# Fitting a minibinder to a thioesterase domain-containing protein

The binder covers a patch of strands and adjoining loops on its target, a thioesterase domain-containing protein from an Acidobacteriota bacterium. The patch mixes nonpolar and charged side chains. All structures and binding changes here are computed, and none is confirmed by measurement.

Target sequence: MSMERTPTSPTPYSAHLGIEIVETGDGTALLRLPLLEHICNRRGVVHGGALASLLDSALGTAVISSIDHEEWCGTLQLSVQYNDPARRGPLVGVGRVVRRGRHVAFAEGEVTDGEGQIVARAHGTWVIWPGHPDGEATSS

Starting binder, 75 residues: GKATKRFVRRLRERNPAIATYLRIRLDQFLARRRRASSSGSGEEEKREALRAFLRKLRRLGLIPTSDDMEEILAQ

The predicted pose of the binder on its target:
Amino acid sequence: MSMERTPTSPTPYSAHLGIEIVETGDGTALLRLPLLEHICNRRGVVHGGALASLLDSALGTAVISSIDHEEWCGTLQLSVQYNDPARRGPLVGVGRVVRRGRHVAFAEGEVTDGEGQIVARAHGTWVIWPGHPDGEATSS
Amino acid sequence: GKATKRFVRRLRERNPAIATYLRIRLDQFLARRRRASSSGSGEEEKREALRAFLRKLRRLGLIPTSDDMEEILAQ
């Protein structure tokens, strides 16, 4: 693990939702999202968009942990299957890189609720670019 | 030892995603150790990685405190 890992901080969007990076490295990531009112629908069930956001962050963080510091990535495809309603937190999202090529990475992962029930699964594709002239940090 | 095995088994039953993540990370540590040609120390390194991970999960409230966990952390 590099002491210079910059992507351990969540993006502004993810931070606004309350998404926290618990651990990441070597093509994997474990994230946490406390169940608070702002991520739920009117019936207290976690919104599908919040689950998708947690999965995008988990898989993207896993990809970021597997690329060079000068490289950038962005989500090209995220497919989410919602397996069960999520009513109890915290939500835990895990992501892992399944395959990486020169310009793309494929990742997969899942979310569990506070009782350990898998409530959603995803797979996705990330595009990888060489560094930008402006030196922008990688995002997920 | 026995406390670690009991804890991992219970962790998988309680939260399979966290258990899967832990397994992957431990496998990566073992692979890194083999490349360095270190032997005999791989089990202690794995235990140390497990302890660090468990402390973080406890701080975040993601797993309950248990006798097996306290035994592992005390080693």
């Amino acid at each position: 693990m590099s002491m210079e890992r910059t992507p351990t901080s969540p993006t502004p969007y993810s931070a606004h939702l309350g998404i926290e990076i618990v651990e990441t490295g070597d093509g994997t990531a474990l994230l946490r999202l406390p169940l608070l009112e702002h991520i739920c629908n009117r019936r207290g069930v976690v919104h599908g968009g919040a689950l998708a956001s947690l999965l995008d962050s988990a898989l993207g963080t896993a990809v970021i942990s597997s690329i060079d510091h000068e490289e950038w990535c962005g989500t090209l495809q995220l497919s989410v299957q919602y397996n069960d309603p999520a009513r109890r937190g915290p939500l835990v999202g895990v992501g892992r890189v399944v395959r990486r090529g020169r310009h793309v990475a494929f990742a997969e992962g899942e979310v569990t609720d506070g009782e350990g029930q898998i409530v959603a699964r995803a797979h996705g594709t990330w595009v990888i670019w060489p560094g930008h002239p402006d030196g922008e940090a990688t995002s997920s | 030892g026995k406390a670690t095995k009991r804890f991992v088994r219970r962790l998988r039953e309680r939260n399979p995603a966290i258990a899967t993540y832990l397994r992957i990370r431990l496998d990566q540590f073992l692979a890194r150790r083999r490349r360095a040609s270190s032997s005999g120390s791989g089990e202690e390194e794995k235990r140390e990685a497990l302890r660090a991970f468990l402390r973080k999960l406890r701080r975040l409230g993601l797993i309950p405190t248990s006798d097996d966990m306290e035994e592992i952390l005390a080693q």

Substitutions are always in the binder, and each variant is built on the running best and compared with it.

## Helix 2 and its surroundings

Q: R25 in helix 2 forms salt bridges with target E23 and D26, while L57 in helix 3 grazes target V22 and L30. Would R25H with L57I be considered affinity-maturing?

A: No, predicted affinity erodes, and the starting design stays. The variant has no reliable pose. Shorter, mostly neutral histidine may miss the acids, but L57I could also contribute.

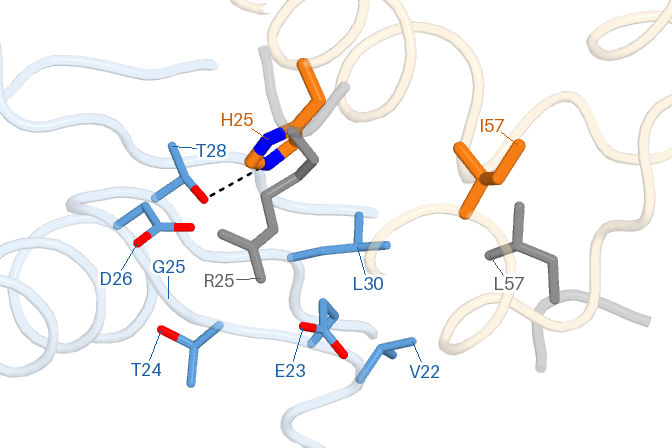
R25H and L57I near target V22, E23, D26 and L30, with old side chains gray, new ones orange and target residues blue. The close-ups each come from a single predicted structure, whose polar contacts are dashed; only those that persist from model to model count as bonds in the text.

Q: P16 rests on target I118, Y21 lies against target E23, T28, A29 and L30, and L50 has no steady contact. Do P16A, Y21F and L50R impair binding?

A: No, predicted binding improves, and all three carry forward. F21 keeps tyrosine's partners, while A16 and R50 make no lasting contact. Shedding the hydroxyl may suit this partly nonpolar site, though no single substitution can be credited.

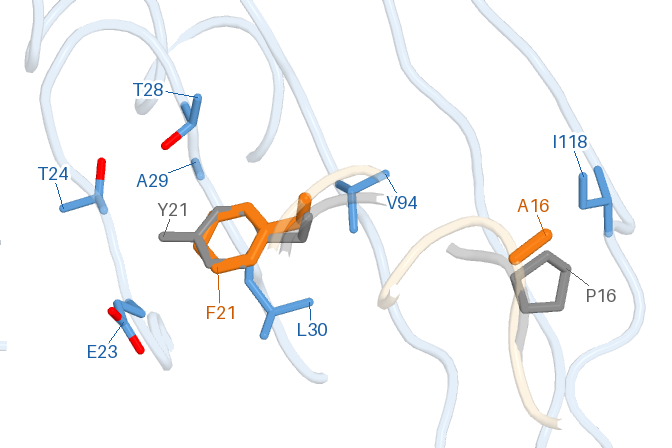
Y21F and P16A with target E23, T28, L30 and I118.

Q: Loop residue N15 hydrogen-bonds to target T112, and R25 pairs with target E23. Could N15Q with R25S give a tighter hold?

A: No, the predicted hold is far looser, with no dependable pose. Glutamine may overshoot T112, and serine cannot form a salt bridge.

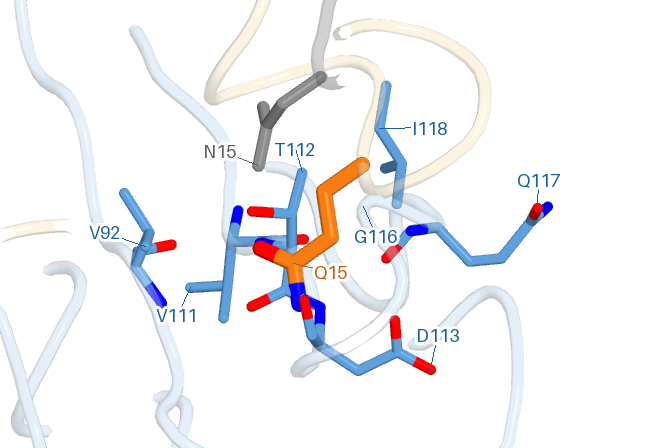
N15Q, overlaid on the earlier pose, near target T112 and G116.

Q: I24 touches target T28, and loop residue L62 touches target R32, P90 and V92. Would I24T with L62E mature affinity?

A: No, computed affinity drops sharply and the placement is uncertain. Both substitutions make nonpolar contact residues polar, which may spoil their packing.

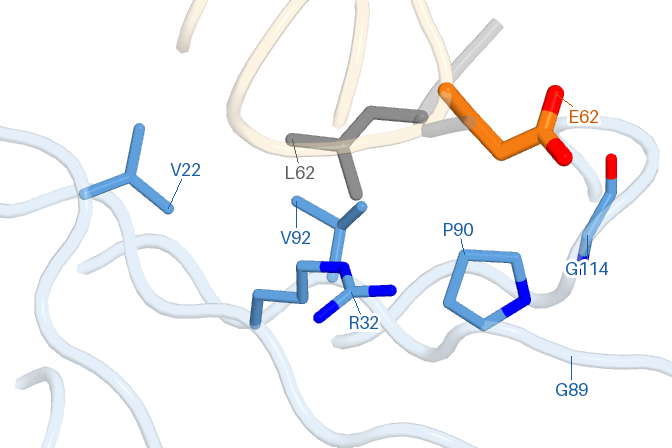
L62E, overlaid on the earlier pose, near target R32, P90 and V92.

## Positions 22 and 25 in helix 2

Q: R25 pairs with target E23 and lies against target G25 and T28, while L62 touches target R32, P90 and V92. Do R25E and L62H impair binding?

A: Yes, predicted binding is severely impaired, and no trustworthy pose emerges. Glutamate beside target E23 and D26 is probably repelled, although histidine's share is unknown.

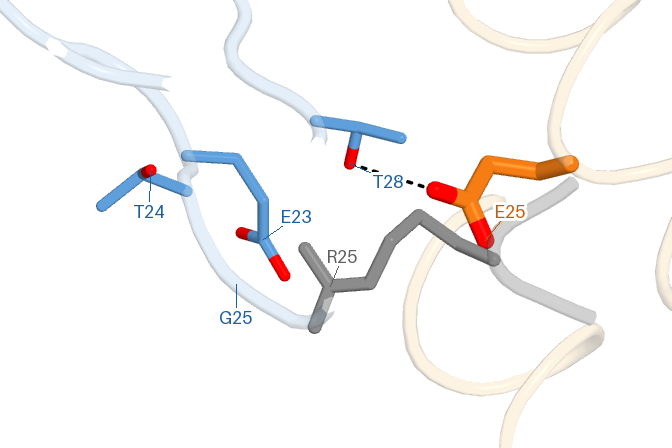
R25E near target E23, G25 and T28.

Q: Could R25K alone, replacing the arginine that pairs with target E23, tighten the hold?

A: No, the modelled hold is looser. K25 pairs with target D26 instead and hydrogen-bonds to target T28 and the G25 backbone, while binder F53 leaves target L30. These new bonds apparently fail to repay the losses.

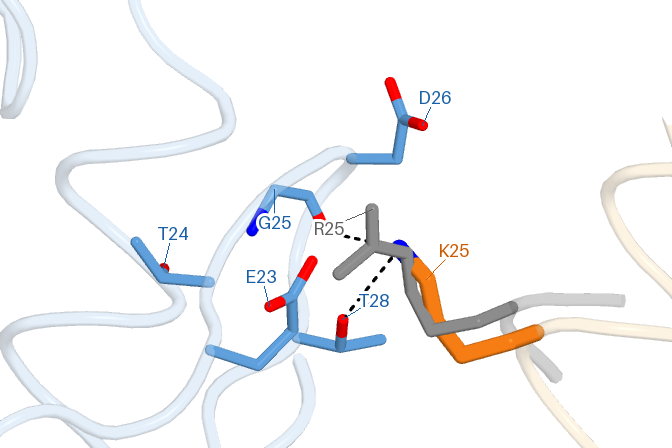
R25K among target E23, G25, D26 and T28.

Q: L22 makes no steady target contact. Would L22V count as affinity-maturing?

A: Yes, predicted affinity matures, and V22 carries forward. It makes no steady contact either, and binder F53, K56 and L60 lose some packing against the target. The contacts do not explain the gain.

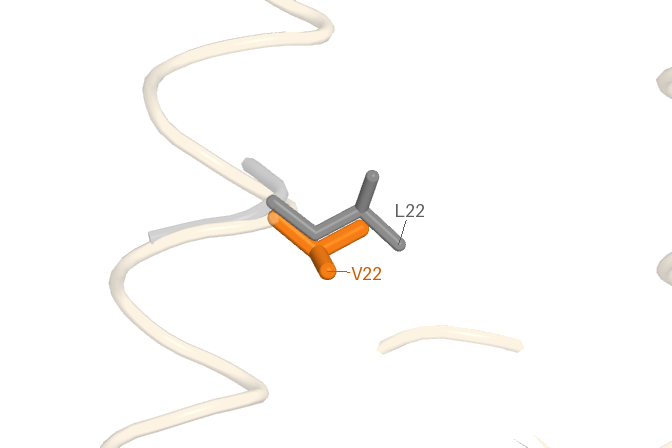
L22V, with no target residue close enough to draw.

Q: In this new background, R25 still pairs with target E23 and touches target G25. Does R25K impair binding?

A: Yes, predicted binding is impaired, so arginine stays. Lysine again trades target E23 for D26, and binder Q28 stops packing against D26. Keeping the charge seems insufficient in this pose.

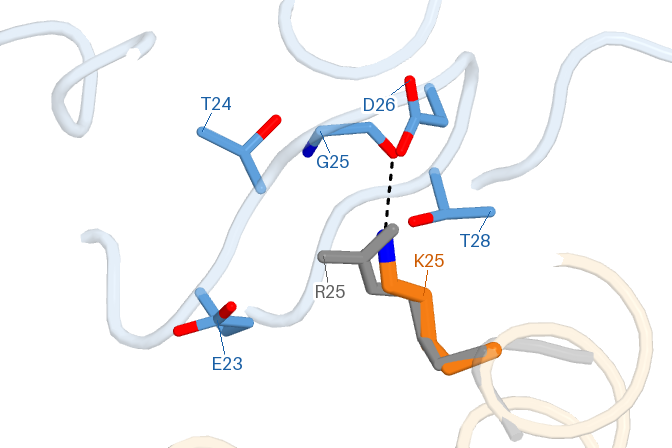
R25K beside target E23, G25, D26 and T28.

## The nonpolar face of helix 2

Q: A17 sits on target V94, and F21 spans target E23, T28, A29 and L30. Could A17H with F21I give a tighter hold?

A: No, a far looser hold is predicted, without a reliable pose. Histidine may crowd the strands, while isoleucine lacks the ring's broad surface.

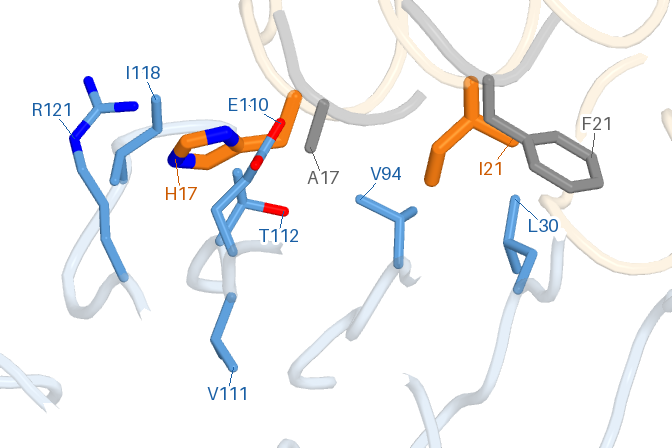
F21I and A17H, overlaid on the earlier pose, near target L30, V94 and T112.

Q: Would A17L alone, replacing the methyl group on target V94, mature affinity?

A: No, predicted affinity erodes greatly, even though L17 touches target V94, E110, V111 and T112. A small side chain probably lets the helix sit close, so extra contacts need not mean a better fit.

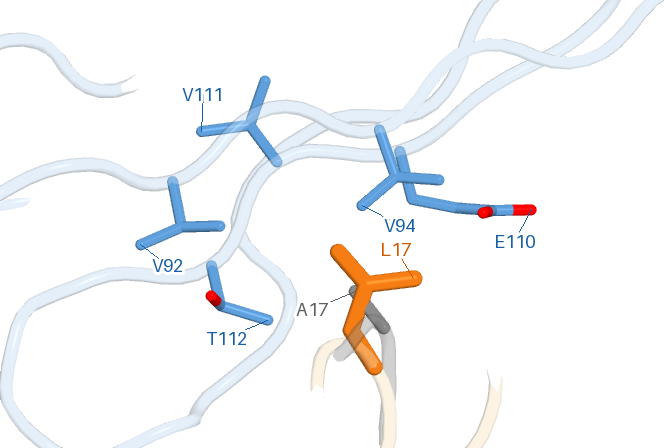
A17L against target V94, E110, V111 and T112.

Q: I18 rests on target V92, and I24 just brushes target T28 and R96. Do I18V and I24L impair binding?

A: Yes, modelled binding suffers badly. L24 settles against T28 and R96, but V18 scarcely reaches V92. Lost packing at 18 is one possible cause, though neither substitution is isolated.

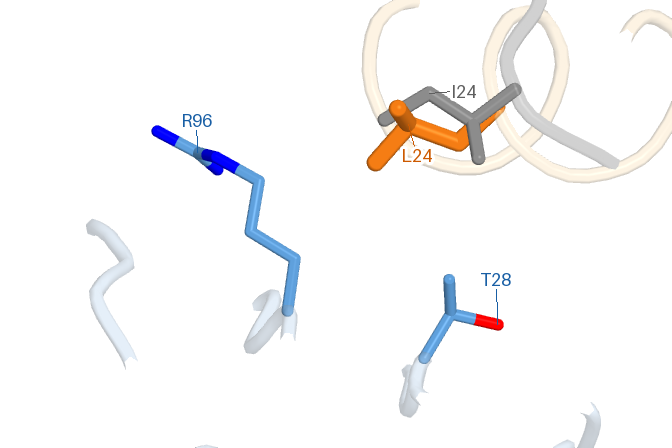
I24L beside target T28 and R96.

## Helix 3 and the binder's loops

Q: F53 in helix 3 touches target E23, and L62 skims target V22 and L30. Could F53I with L62F tighten the hold?

A: No, the predicted hold is looser. F62 covers target V22, L30, R32 and V92, but I53 loses contact, and binder K56 loses its hydrogen bond to the target V22 backbone. Gains at the loop may not offset losses along helix 3.

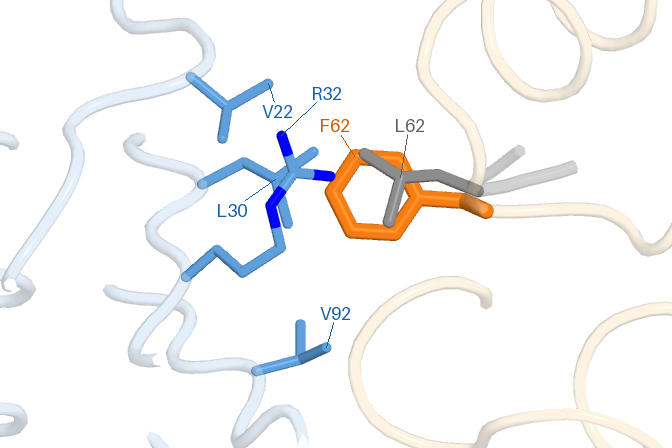
L62F with target V22, L30, R32 and V92.

Q: Loop residue K5 has no steady contact, and R25 pairs with target E23. Would K5P with R25K be affinity-maturing?

A: Yes, computed affinity matures, and both carry forward. The pose shifts: K25 hydrogen-bonds to target T28 and the G25 backbone, while binder A16 gains a backbone hydrogen bond to target G116 and rests on target I118. Since R25K alone loses in the same background, P5 appears to matter despite making no steady contact, perhaps by stiffening its loop. K5P is not tested alone.

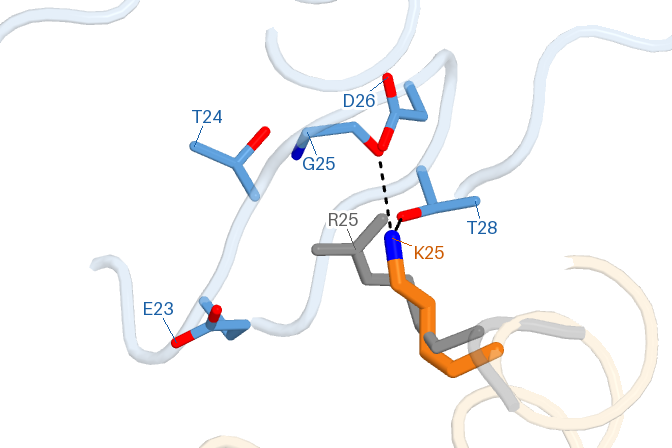
R25K near target G25, D26 and T28.

Q: N15 hydrogen-bonds to target T112, I18 now touches target L30, and Q28 bonds to the target D26 backbone. Do N15Y, I18L and Q28Y impair binding?

A: Yes, predicted binding is heavily impaired, and the pose is unresolved. Bulky tyrosines may disrupt both hydrogen bonds, but the three effects cannot be separated.

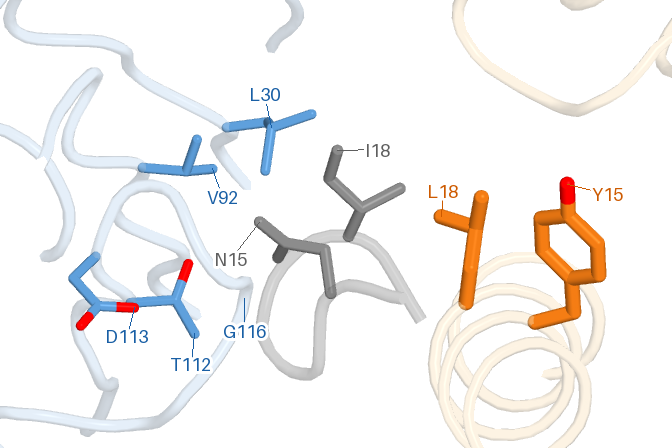
N15Y and I18L, overlaid on the earlier pose, near target L30, V92 and T112.

Q: A16 meets target G116 and I118, and L60 in helix 3 rests on target L30. Could A16V with L60K give a tighter hold?

A: No, the expected hold is much looser. V16 keeps alanine's contacts, but K60 pairs with target E23, and binder I18 also leaves target L30. Binder T20 loses target V94 and E110. Uncovering these nonpolar residues may be costly.

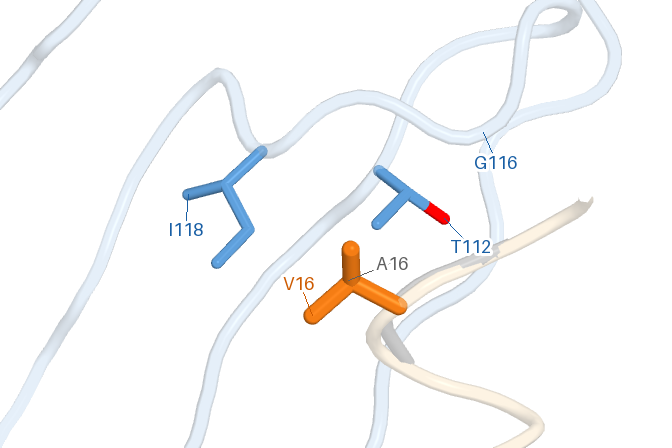
A16V beside target T112, G116 and I118.

Q: Would L60R alone, replacing the leucine on target L30, mature affinity?

A: No, predicted affinity falls steeply. R60 pairs with target E23, binder R59 loses that salt bridge, and binder I18 again leaves L30. The new charge seems merely to replace an existing pairing while sacrificing nonpolar packing.

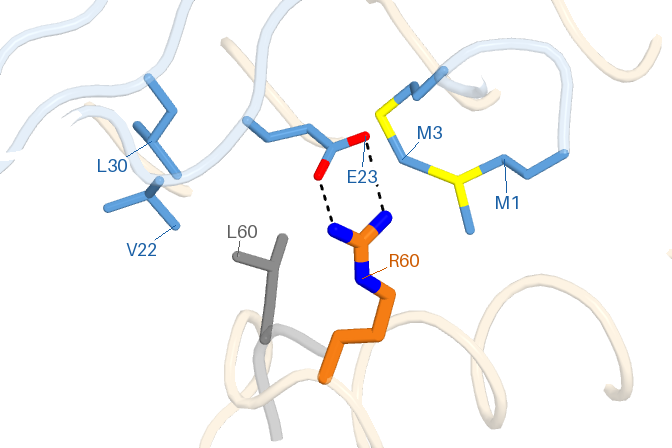
L60R near target V22, E23 and L30.

## Along helices 2 and 3

Q: A16 meets target G116 and I118, F21 spans target E23, T28, A29, L30 and V94, and I24 touches target T28 and R96. Do A16G, F21Y and I24L impair binding?

A: Yes, a large loss of binding is predicted. Y21 and L24 keep their predecessors' partners, but G16 loses the backbone bond and I118. Flexible glycine may loosen the start of the helix, though the other substitutions could contribute.

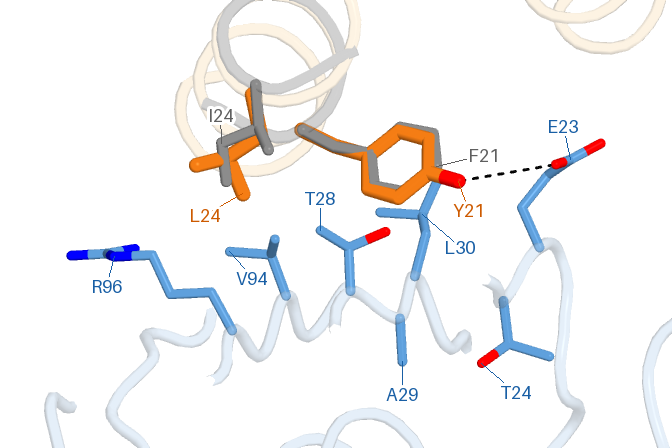
F21Y and I24L with target T28, L30, V94 and R96.

Q: E45 in helix 3 makes no steady target contact. Could E45A tighten the hold?

A: No, the predicted hold stays similar, and the running best is unchanged. A45 also stays off the target, which probably explains the indifference, although binder R32 gains a salt bridge to target D26.

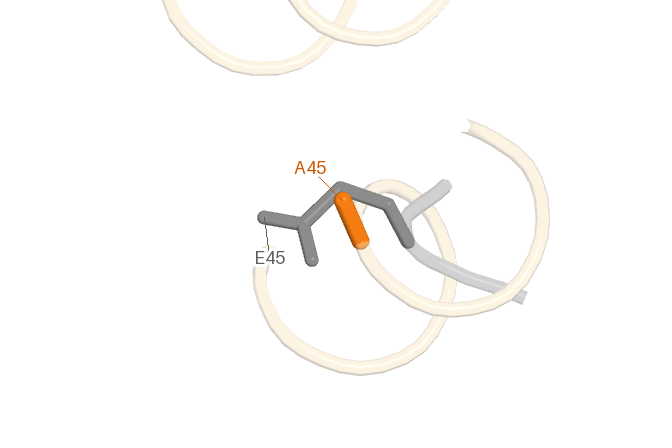
E45A, with no target residue close enough to draw.

Q: N15 bonds to target T112, T20 touches target V94 and bonds to target E110, and F21 lies across the strands around target L30. Would N15P, T20G and F21Y mature affinity?

A: No, predicted affinity erodes severely, with no credible pose. Proline and glycine both remove hydrogen-bonding side chains, a plausible but unseparated cause.

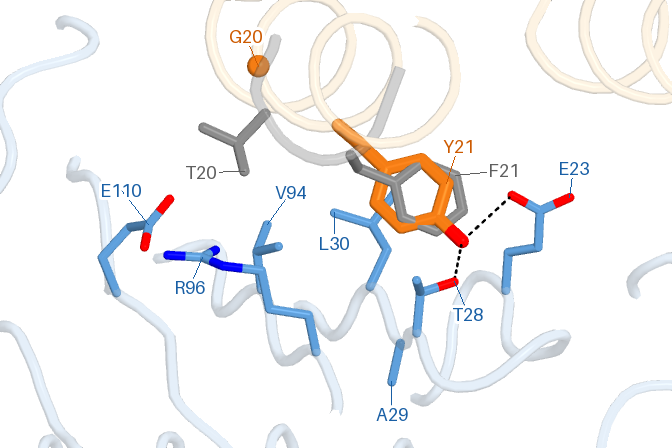
F21Y and T20G near target L30, V94 and E110.

## What this target wants

The overall best carries K5P, P16A, Y21F, L22V, R25K and L50R. It is predicted to bind far better than the starting design, with a confidently modelled interface.

Final binder: GKATPRFVRRLRERNAAIATFVRIKLDQFLARRRRASSSGSGEEEKREARRAFLRKLRRLGLIPTSDDMEEILAQ

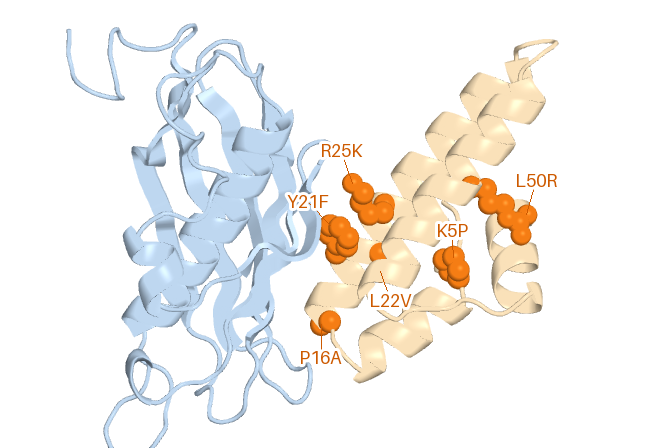
The final complex, with the target pale blue, the binder pale orange and side chains changed from the start as orange spheres.

The predictions favor a close nonpolar fit over target L30, V92 and V94: small A17, aromatic F21, and aliphatic I18 and L60. Binder A16 meets target G116 and I118, while I24 rests on target T28 and R96. Evidence is clearest at 17 and 60, where single substitutions are tested.

Around this core, the models favor keeping binder N15, T20 and Q28 for hydrogen bonds to target T112, E110 and the D26 backbone, with binder R59 pairing with target E23. Position 25 seems to need a long basic side chain, with lysine preferred only alongside P5.

The predictions argue against bulk at 17, positive charge at 60 and, less directly, acid at 25 or polar residues at 62. They also show that positions without steady target contact, such as 22, can matter, and that added contacts alone do not ensure a better design.